Interviewer: What surface does this minibinder cover on its target, a HEAT repeat domain-containing protein from Sporosarcina?

The target sequence is: MSNDIKNEMPPNYDELRKAVNRASNWRVRLAAIEELGQWKHKRTIDVLLHRMNNDAVYKVVEAAYRNLVKFGEDVQLPPRNKFELIKDANKVFFRIKKSLPAGHTYEEYKEKLKNMRLDLYDTYEGDKGDEFDTWLENVWATASKK

The starting binder is: QYYYDYYYYYYRFYRFIRELEEADEDDIEAIIAALRNLIKQARDELDEEDYEELQALYDYALRNHHHHHHQ

Predicted starting complex, target first:
Amino acid sequence: MSNDIKNEMPPNYDELRKAVNRASNWRVRLAAIEELGQWKHKRTIDVLLHRMNNDAVYKVVEAAYRNLVKFGEDVQLPPRNKFELIKDANKVFFRIKKSLPAGHTYEEYKEKLKNMRLDLYDTYEGDKGDEFDTWLENVWATASKK
Amino acid sequence: QYYYDYYYYYYRFYRFIRELEEADEDDIEAIIAALRNLIKQARDELDEEDYEELQALYDYALRNHHHHHHQ
Repeated sequence: MSNDIKNEMPPNYDELRKAVNRASNWRVRLAAIEELGQWKHKRTIDVLLHRMNNDAVYKVVEAAYRNLVKFGEDVQLPPRNKFELIKDANKVFFRIKKSLPAGHTYEEYKEKLKNMRLDLYDTYEGDKGDEFDTWLENVWATASKK
Repeated sequence: QYYYDYYYYYYRFYRFIRELEEADEDDIEAIIAALRNLIKQARDELDEEDYEELQALYDYALRNHHHHHHQ
């Protein structure tokens, strides 16, 4: 209850700034957002606004929103993006499939995607949660050039 | 052959993104300038479809990276 909101820059702001920009680890971004939410300052508000409006992982968007509301900022929670979380990701999904030998398994595809495009892997894993493997296996089965 | 050219540029791009993520604020503009030069070089060397994919990745990465205070 003590809400713990200090009206000053966090002493570790530079570390938090780097953490919220970590493209391939949504959990690190989320943790940084929760820590930024303890420090109300023009710079921390700017960072939280940017995450709320631009992060592809909706859990991160929601966390940024909650902290901005806690700061008293007049913000609206953006709607969940239902289409493509990262532009042109489908082209990458197809290129990964084509880079593997005929007859490869889903597990080989999943590992190749993780190794070649960790940013996409992490983002969609964060978005889909427990449904990630079901969703990705369907992507793999239906991948096309278009 | 074109796969190798695209992934060559993708891996160099990703290394710059990692560098940007670790950079001090004073270094960010220089790294973005290097990224922009890489994309310009890719425009001359990749076919149009591969270049458009890399350009879309660049646009997304810049939008996703909060860098600040210049507006």

Designer: A mostly helical face rich in arginine and lysine. It includes target R17 to S24, target D46 to A56, and a patch around target R95 and M116 to D119. All structures and binding outcomes here are computed, not measured.

Interviewer: Is the variant with binder swaps E21D and E25D going to bind worse?

Designer: Yes, far worse in the prediction. Binder E21 in helix 1 forms a salt bridge with target R22, and binder E25 in helix 2 with target R17 and R43. Aspartate keeps the charge on a shorter side chain, but the variant has no reliable placement, so contacts cannot explain the loss.

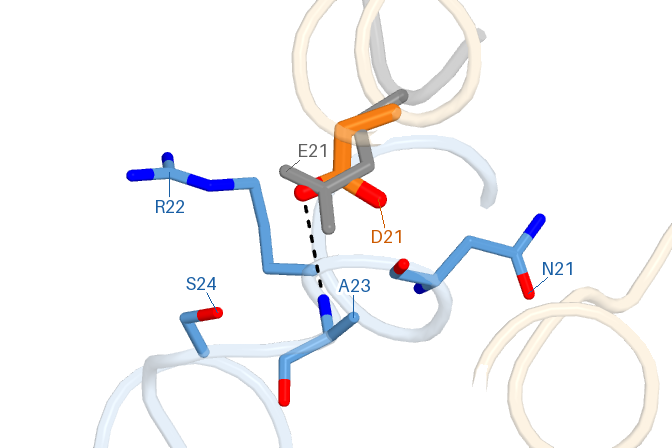
E21D is shown with the old side chain gray, the new one orange, and target N21 to S24 blue. The close-ups each come from a single predicted structure, whose polar contacts are dashed; the text goes by what most predictions agree on, which may be fewer bonds.

Interviewer: Rate E22L with L57E as positive, negative or null for affinity.

Designer: Strongly negative, as modelled. Leucine cannot keep binder E22's salt bridge to target R22, and binder 57 puts an acid near target D119. Either could explain why no clear binding mode emerges.

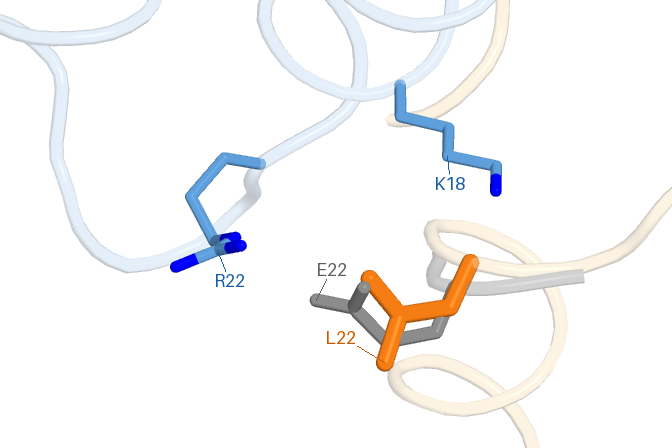
E22L is overlaid on the earlier pose beside target K18 and R22.

Interviewer: Do E21Q, E22Y, E53D and N64D give the target a stronger partner?

Designer: No, a much weaker predicted partner, with an uncertain position. The binder loses both acids facing target R22, shortens the one facing target R95, and alters the asparagine bonded to target R51.

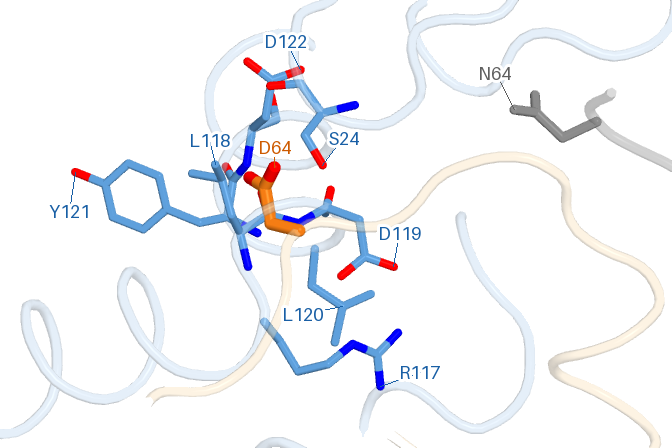
N64D is overlaid on the earlier pose with target S24 and R117 to D122.

Interviewer: My colleague thinks Y10L, R18L, E21D and I28A weaken binding. Is that true?

Designer: Yes, the predicted loss is large. Removing binder R18 should ease repulsion from target R22, but leucine lacks the hydroxyl of binder Y10, which bonds to target M116 and R117. Without a dependable structure, the cause stays open.

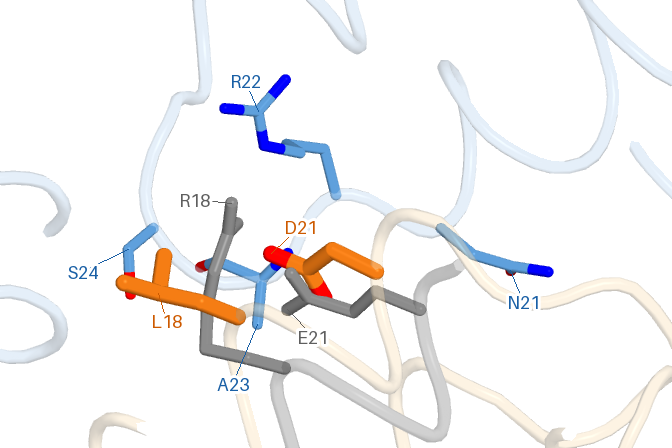
E21D and R18L appear with target N21 to S24.

Interviewer: True or false: with Y3D and Y10M, the binder no longer binds as well.

Designer: False; it is predicted to bind better, and becomes the current lead. In helix 1, binder Y3 has no lasting contact, whereas D3 forms a salt bridge with target R95. Binder M10 gives up the tyrosine's hydrogen bonds and only grazes target R117, while binder Y14 gains bonds to target R117 and D119. The new charge pair plausibly helps, though neither swap is tested alone.

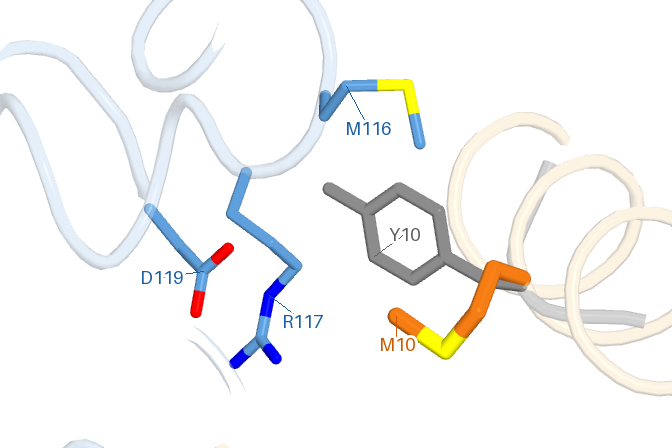
Y10M appears with target M116, R117 and D119.

Interviewer: Would you expect E21H, E22K, E49A and H68M to help engagement?

Designer: No, I expect them to hinder it badly. The binder sheds acids paired with target R22 and K91, plus the histidine bonded to target Y13, and finds no settled position. Lysine beside target R22 may add repulsion.

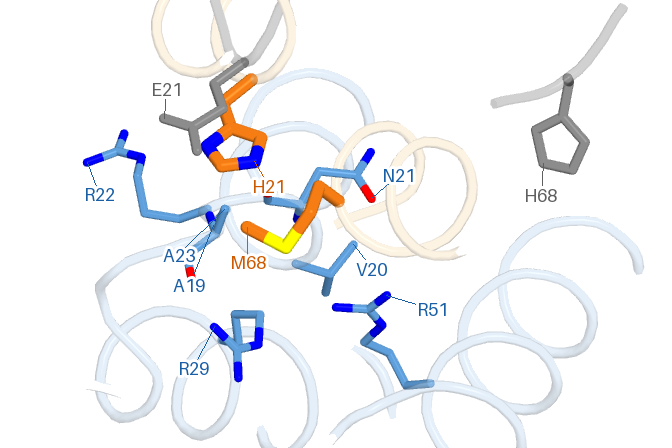
E21H and H68M are overlaid on the earlier pose with target A19 to A23, R29 and R51.

Interviewer: Is the Y14H, E21D variant going to bind worse?

Designer: Yes, it is computed to be worse. Binder 14 trades its bonds to target R117 and D119 for one to the target N115 backbone. Binder D21 gains hydrogen bonds to target S24 but lacks glutamate's salt bridge to target R22, and binder E25 loses target R43. The gains apparently fall short of the losses.

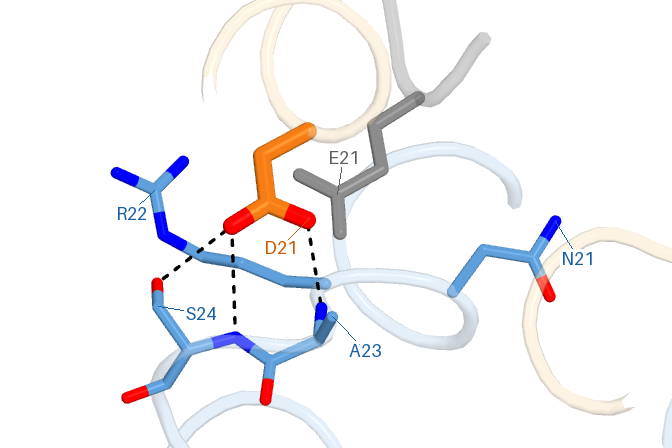
E21D appears with target N21 to S24.

Interviewer: Positive, negative or null for affinity: H65Y with H66E?

Designer: Negative, by prediction. In the binder's tail, Y65 adds hydrogen bonds to the target backbone at N21 and A23. However, binder H66 rests against target D46, V47 and H50, and E66 holds no stable contact, perhaps because target D46 repels it.

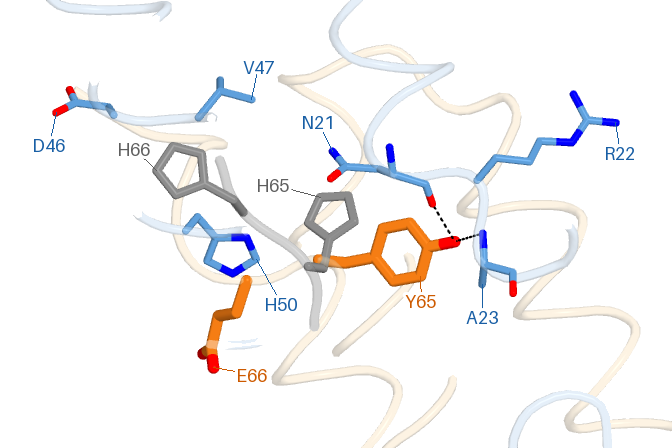
H65Y and H66E appear with target N21 to A23, D46, V47 and H50.

Interviewer: Could you check whether A23I with E53W makes a stronger partner?

Designer: A far weaker one is predicted, with no trustworthy arrangement. Binder A23 bonds to target R17 through its backbone, which isoleucine could also do. Binder E53, in helix 3, pairs with target R117 in the current lead, and tryptophan replaces that charge with bulk.

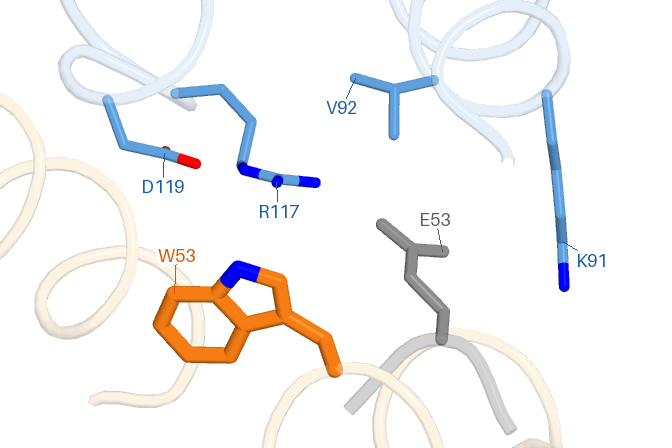
E53W is overlaid on the earlier pose with target K91, V92, R117 and D119.

Interviewer: Is my colleague right that Y7L with E49I binds more poorly?

Designer: Yes, much more poorly in the model. Binder L7 still lies against target M116, as the tyrosine does. Binder I49 loses the salt bridge to target K91 and merely brushes target R95. That lost pairing may matter, though contacts with target N54 and Y13 also disappear.

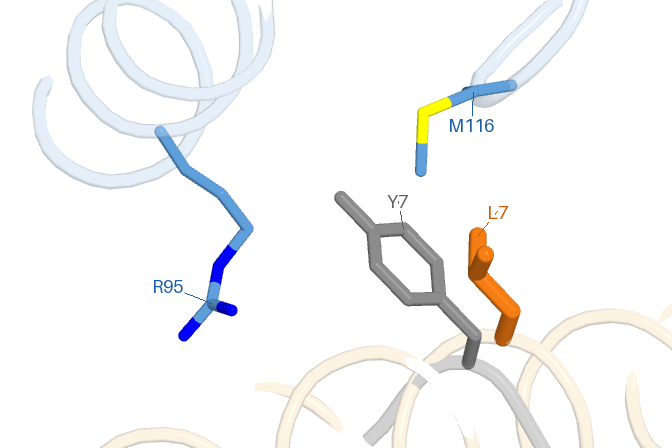
Y7L appears with target R95 and M116.

Interviewer: True or false: M10Q, A23L, E53K and L57K weaken binding.

Designer: True, and the predicted drop is steep. Binder E53 pairs with target R117, and binder L57 sits close by. Two lysines there probably repel the arginine, although no firm structure confirms it.

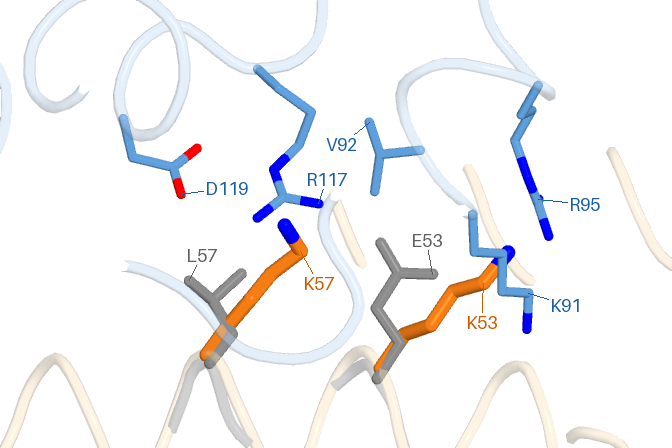
E53K and L57K are overlaid on the earlier pose with target K91, R95, R117 and D119.

Interviewer: Should R63K, H65W, H66E and H68S help the binder engage?

Designer: No, modelled engagement suffers greatly, and the placement is unresolved. The three binder histidines touch target N21, V47 and Y13, among others, so replacing them together may loosen the tail.

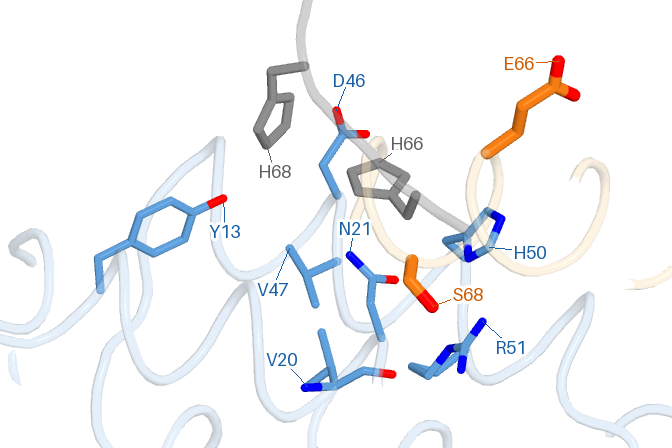
H68S and H66E are overlaid on the earlier pose with target Y13, N21, D46, V47 and H50.

Interviewer: Will the I17W, E53K variant bind worse?

Designer: Yes, far worse by prediction, with no convincing fit. Binder I17 only skims target A23, and tryptophan may crowd it. Reversing the charge at binder 53 again removes the acid paired with target R117.

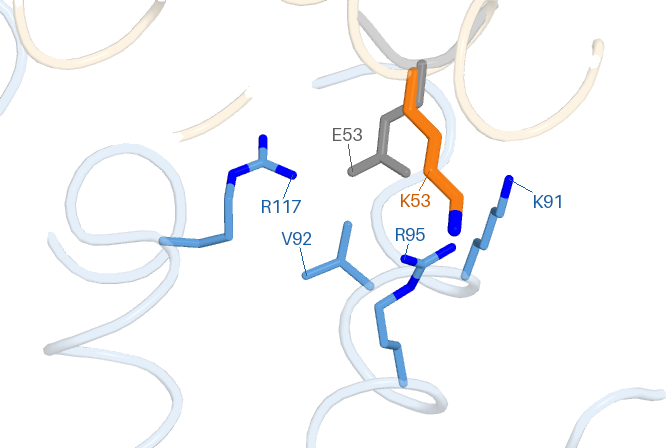
E53K is overlaid on the earlier pose with target K91, V92, R95 and R117.

Interviewer: How do you rate E21K, E22Y, E49A and L57W for affinity?

Designer: Heavily negative, as computed. The binder's acids facing target R22 and K91 go, and a large ring arrives near target R117. Lost charge pairing is a reasonable guess, but the new contacts are unknown.

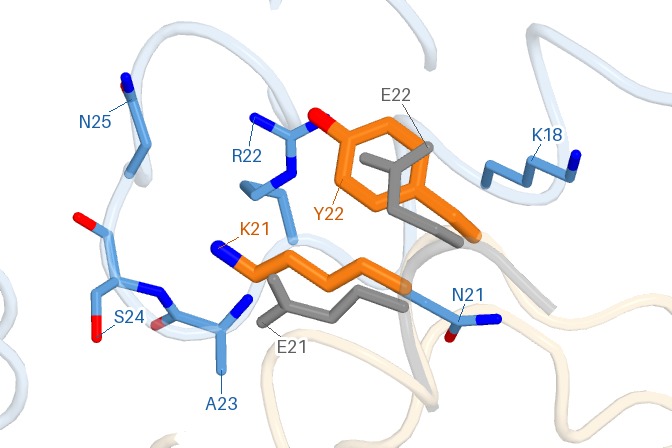
E21K and E22Y are overlaid on the earlier pose with target K18 and N21 to N25.

Interviewer: Do M10W, D50E, L57H and H68K make a stronger partner than the current lead?

Designer: No, a much weaker one is expected. Binder D50 bridges target K91 and R95, and a longer acid may fit them less well. Rings also replace the binder's light contacts with target R117. The complex is too uncertain to separate these effects.

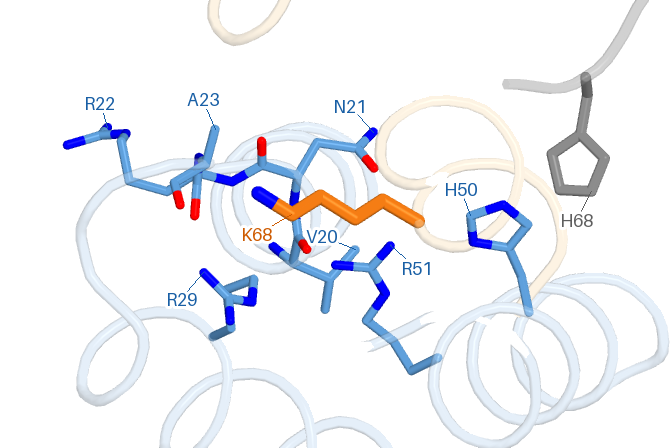
H68K is overlaid on the earlier pose with target V20 to A23, R29, H50 and R51.

Interviewer: My colleague suspects D50H with H65R binds more poorly. Your opinion?

Designer: The prediction agrees, by a wide margin, and leaves the binder's position in doubt. Binder 50 loses the charge that pairs with target K91 and R95. Binder 65, beside target N21, brings a positive charge to an already basic surface.

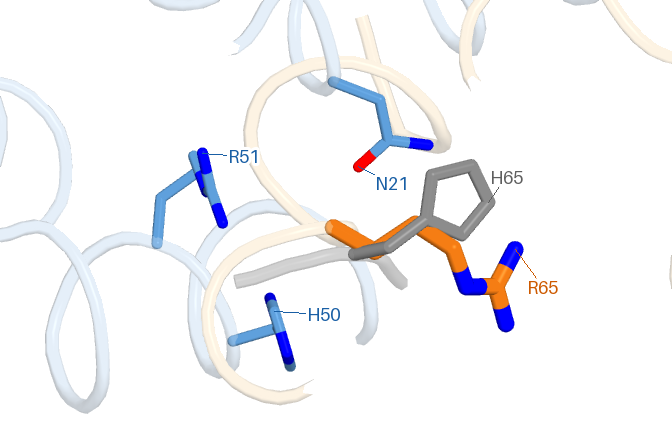
H65R is overlaid on the earlier pose with target N21, H50 and R51.

Interviewer: True or false: with Y14F, E21D, E25D and H67F, the binder no longer binds as well.

Designer: False; predicted binding is far better, and this becomes the current lead. Binder F14 gives up tyrosine's hydrogen bonds and lies along target M116 to D119. Binder D21 trades its salt bridge for added hydrogen bonds with target R22 and S24, while binder D25 keeps target R17. Binder 67 makes no lasting contact either way, and binder Y7 gains target R95 and S99. Both aspartate swaps also occur in a much poorer variant, so their value seems to depend on context, and no single swap earns the credit.

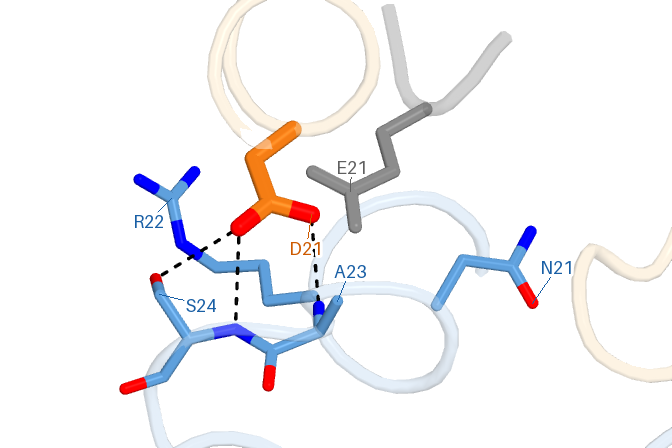
E21D appears with target N21 to S24.

Interviewer: Would you expect M10Q, D21W, N64S and H66S to help?

Designer: No, I expect a severe setback, with no definite binding mode. Tryptophan cannot mimic binder D21's small polar fit against target A23 and S24. The serines may also weaken contact with target V47, H50 and R51.

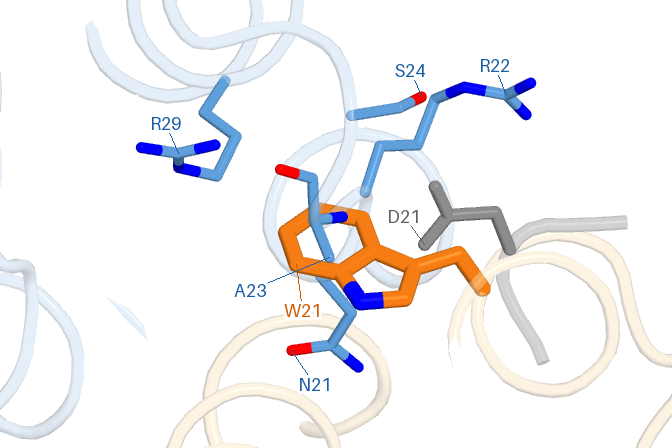
D21W is overlaid on the earlier pose with target N21 to S24 and R29.

Interviewer: Is the R63K, H68D variant going to bind worse?

Designer: No, about equally in the prediction, so the current lead stays. Binder K63 keeps the backbone bond to target H50. Binder D68 adds a salt bridge to target R17 and a hydrogen bond to target Y13, and the contacts do not explain why these bring no gain.

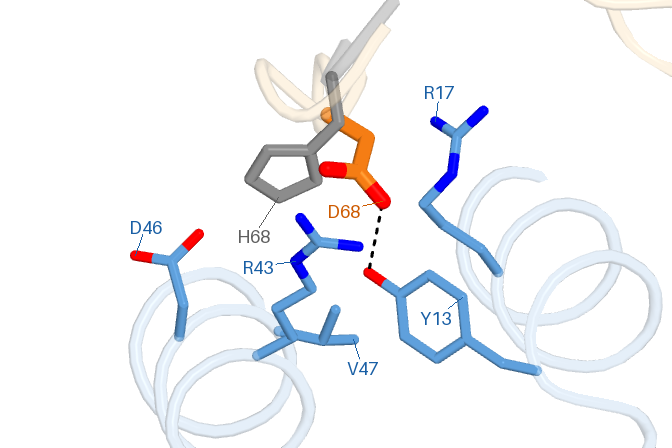
H68D appears with target Y13, R17, R43, D46 and V47.

Interviewer: Which design is best overall?

Designer: The one carrying Y3D, Y10M, Y14F, E21D, E25D and H67F, predicted to bind far better than the start.

Its sequence is: QYDYDYYYYMYRFFRFIRELDEADDDDIEAIIAALRNLIKQARDELDEEDYEELQALYDYALRNHHFHHHQ

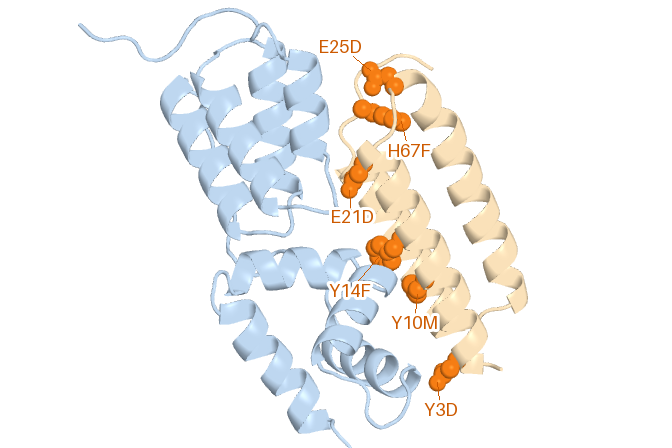
The final complex shows the target in pale blue and the binder in pale orange, with changed side chains as orange spheres.

Interviewer: What does this target want from a binder?

Designer: The predictions favor acids facing its basic residues: binder D3 and D50 at target R95, binder E22 at target R22, binder D25 at target R17, binder E49 at target K91, and binder E53 at target R117. They favor aromatic rings at binder 7, 11 and 14 around target M116 and, in this setting, a short acid at binder 21 against the target loop at A23 and S24. Binder N64 and H66 supply hydrogen bonds and packing around target N21, H50 and R51.

They disfavor removing or reversing those negative charges, putting bulky rings at binder 21 or 53, and replacing binder H66 with glutamate or serine. Every variant combines swaps, so each of these preferences remains an inference.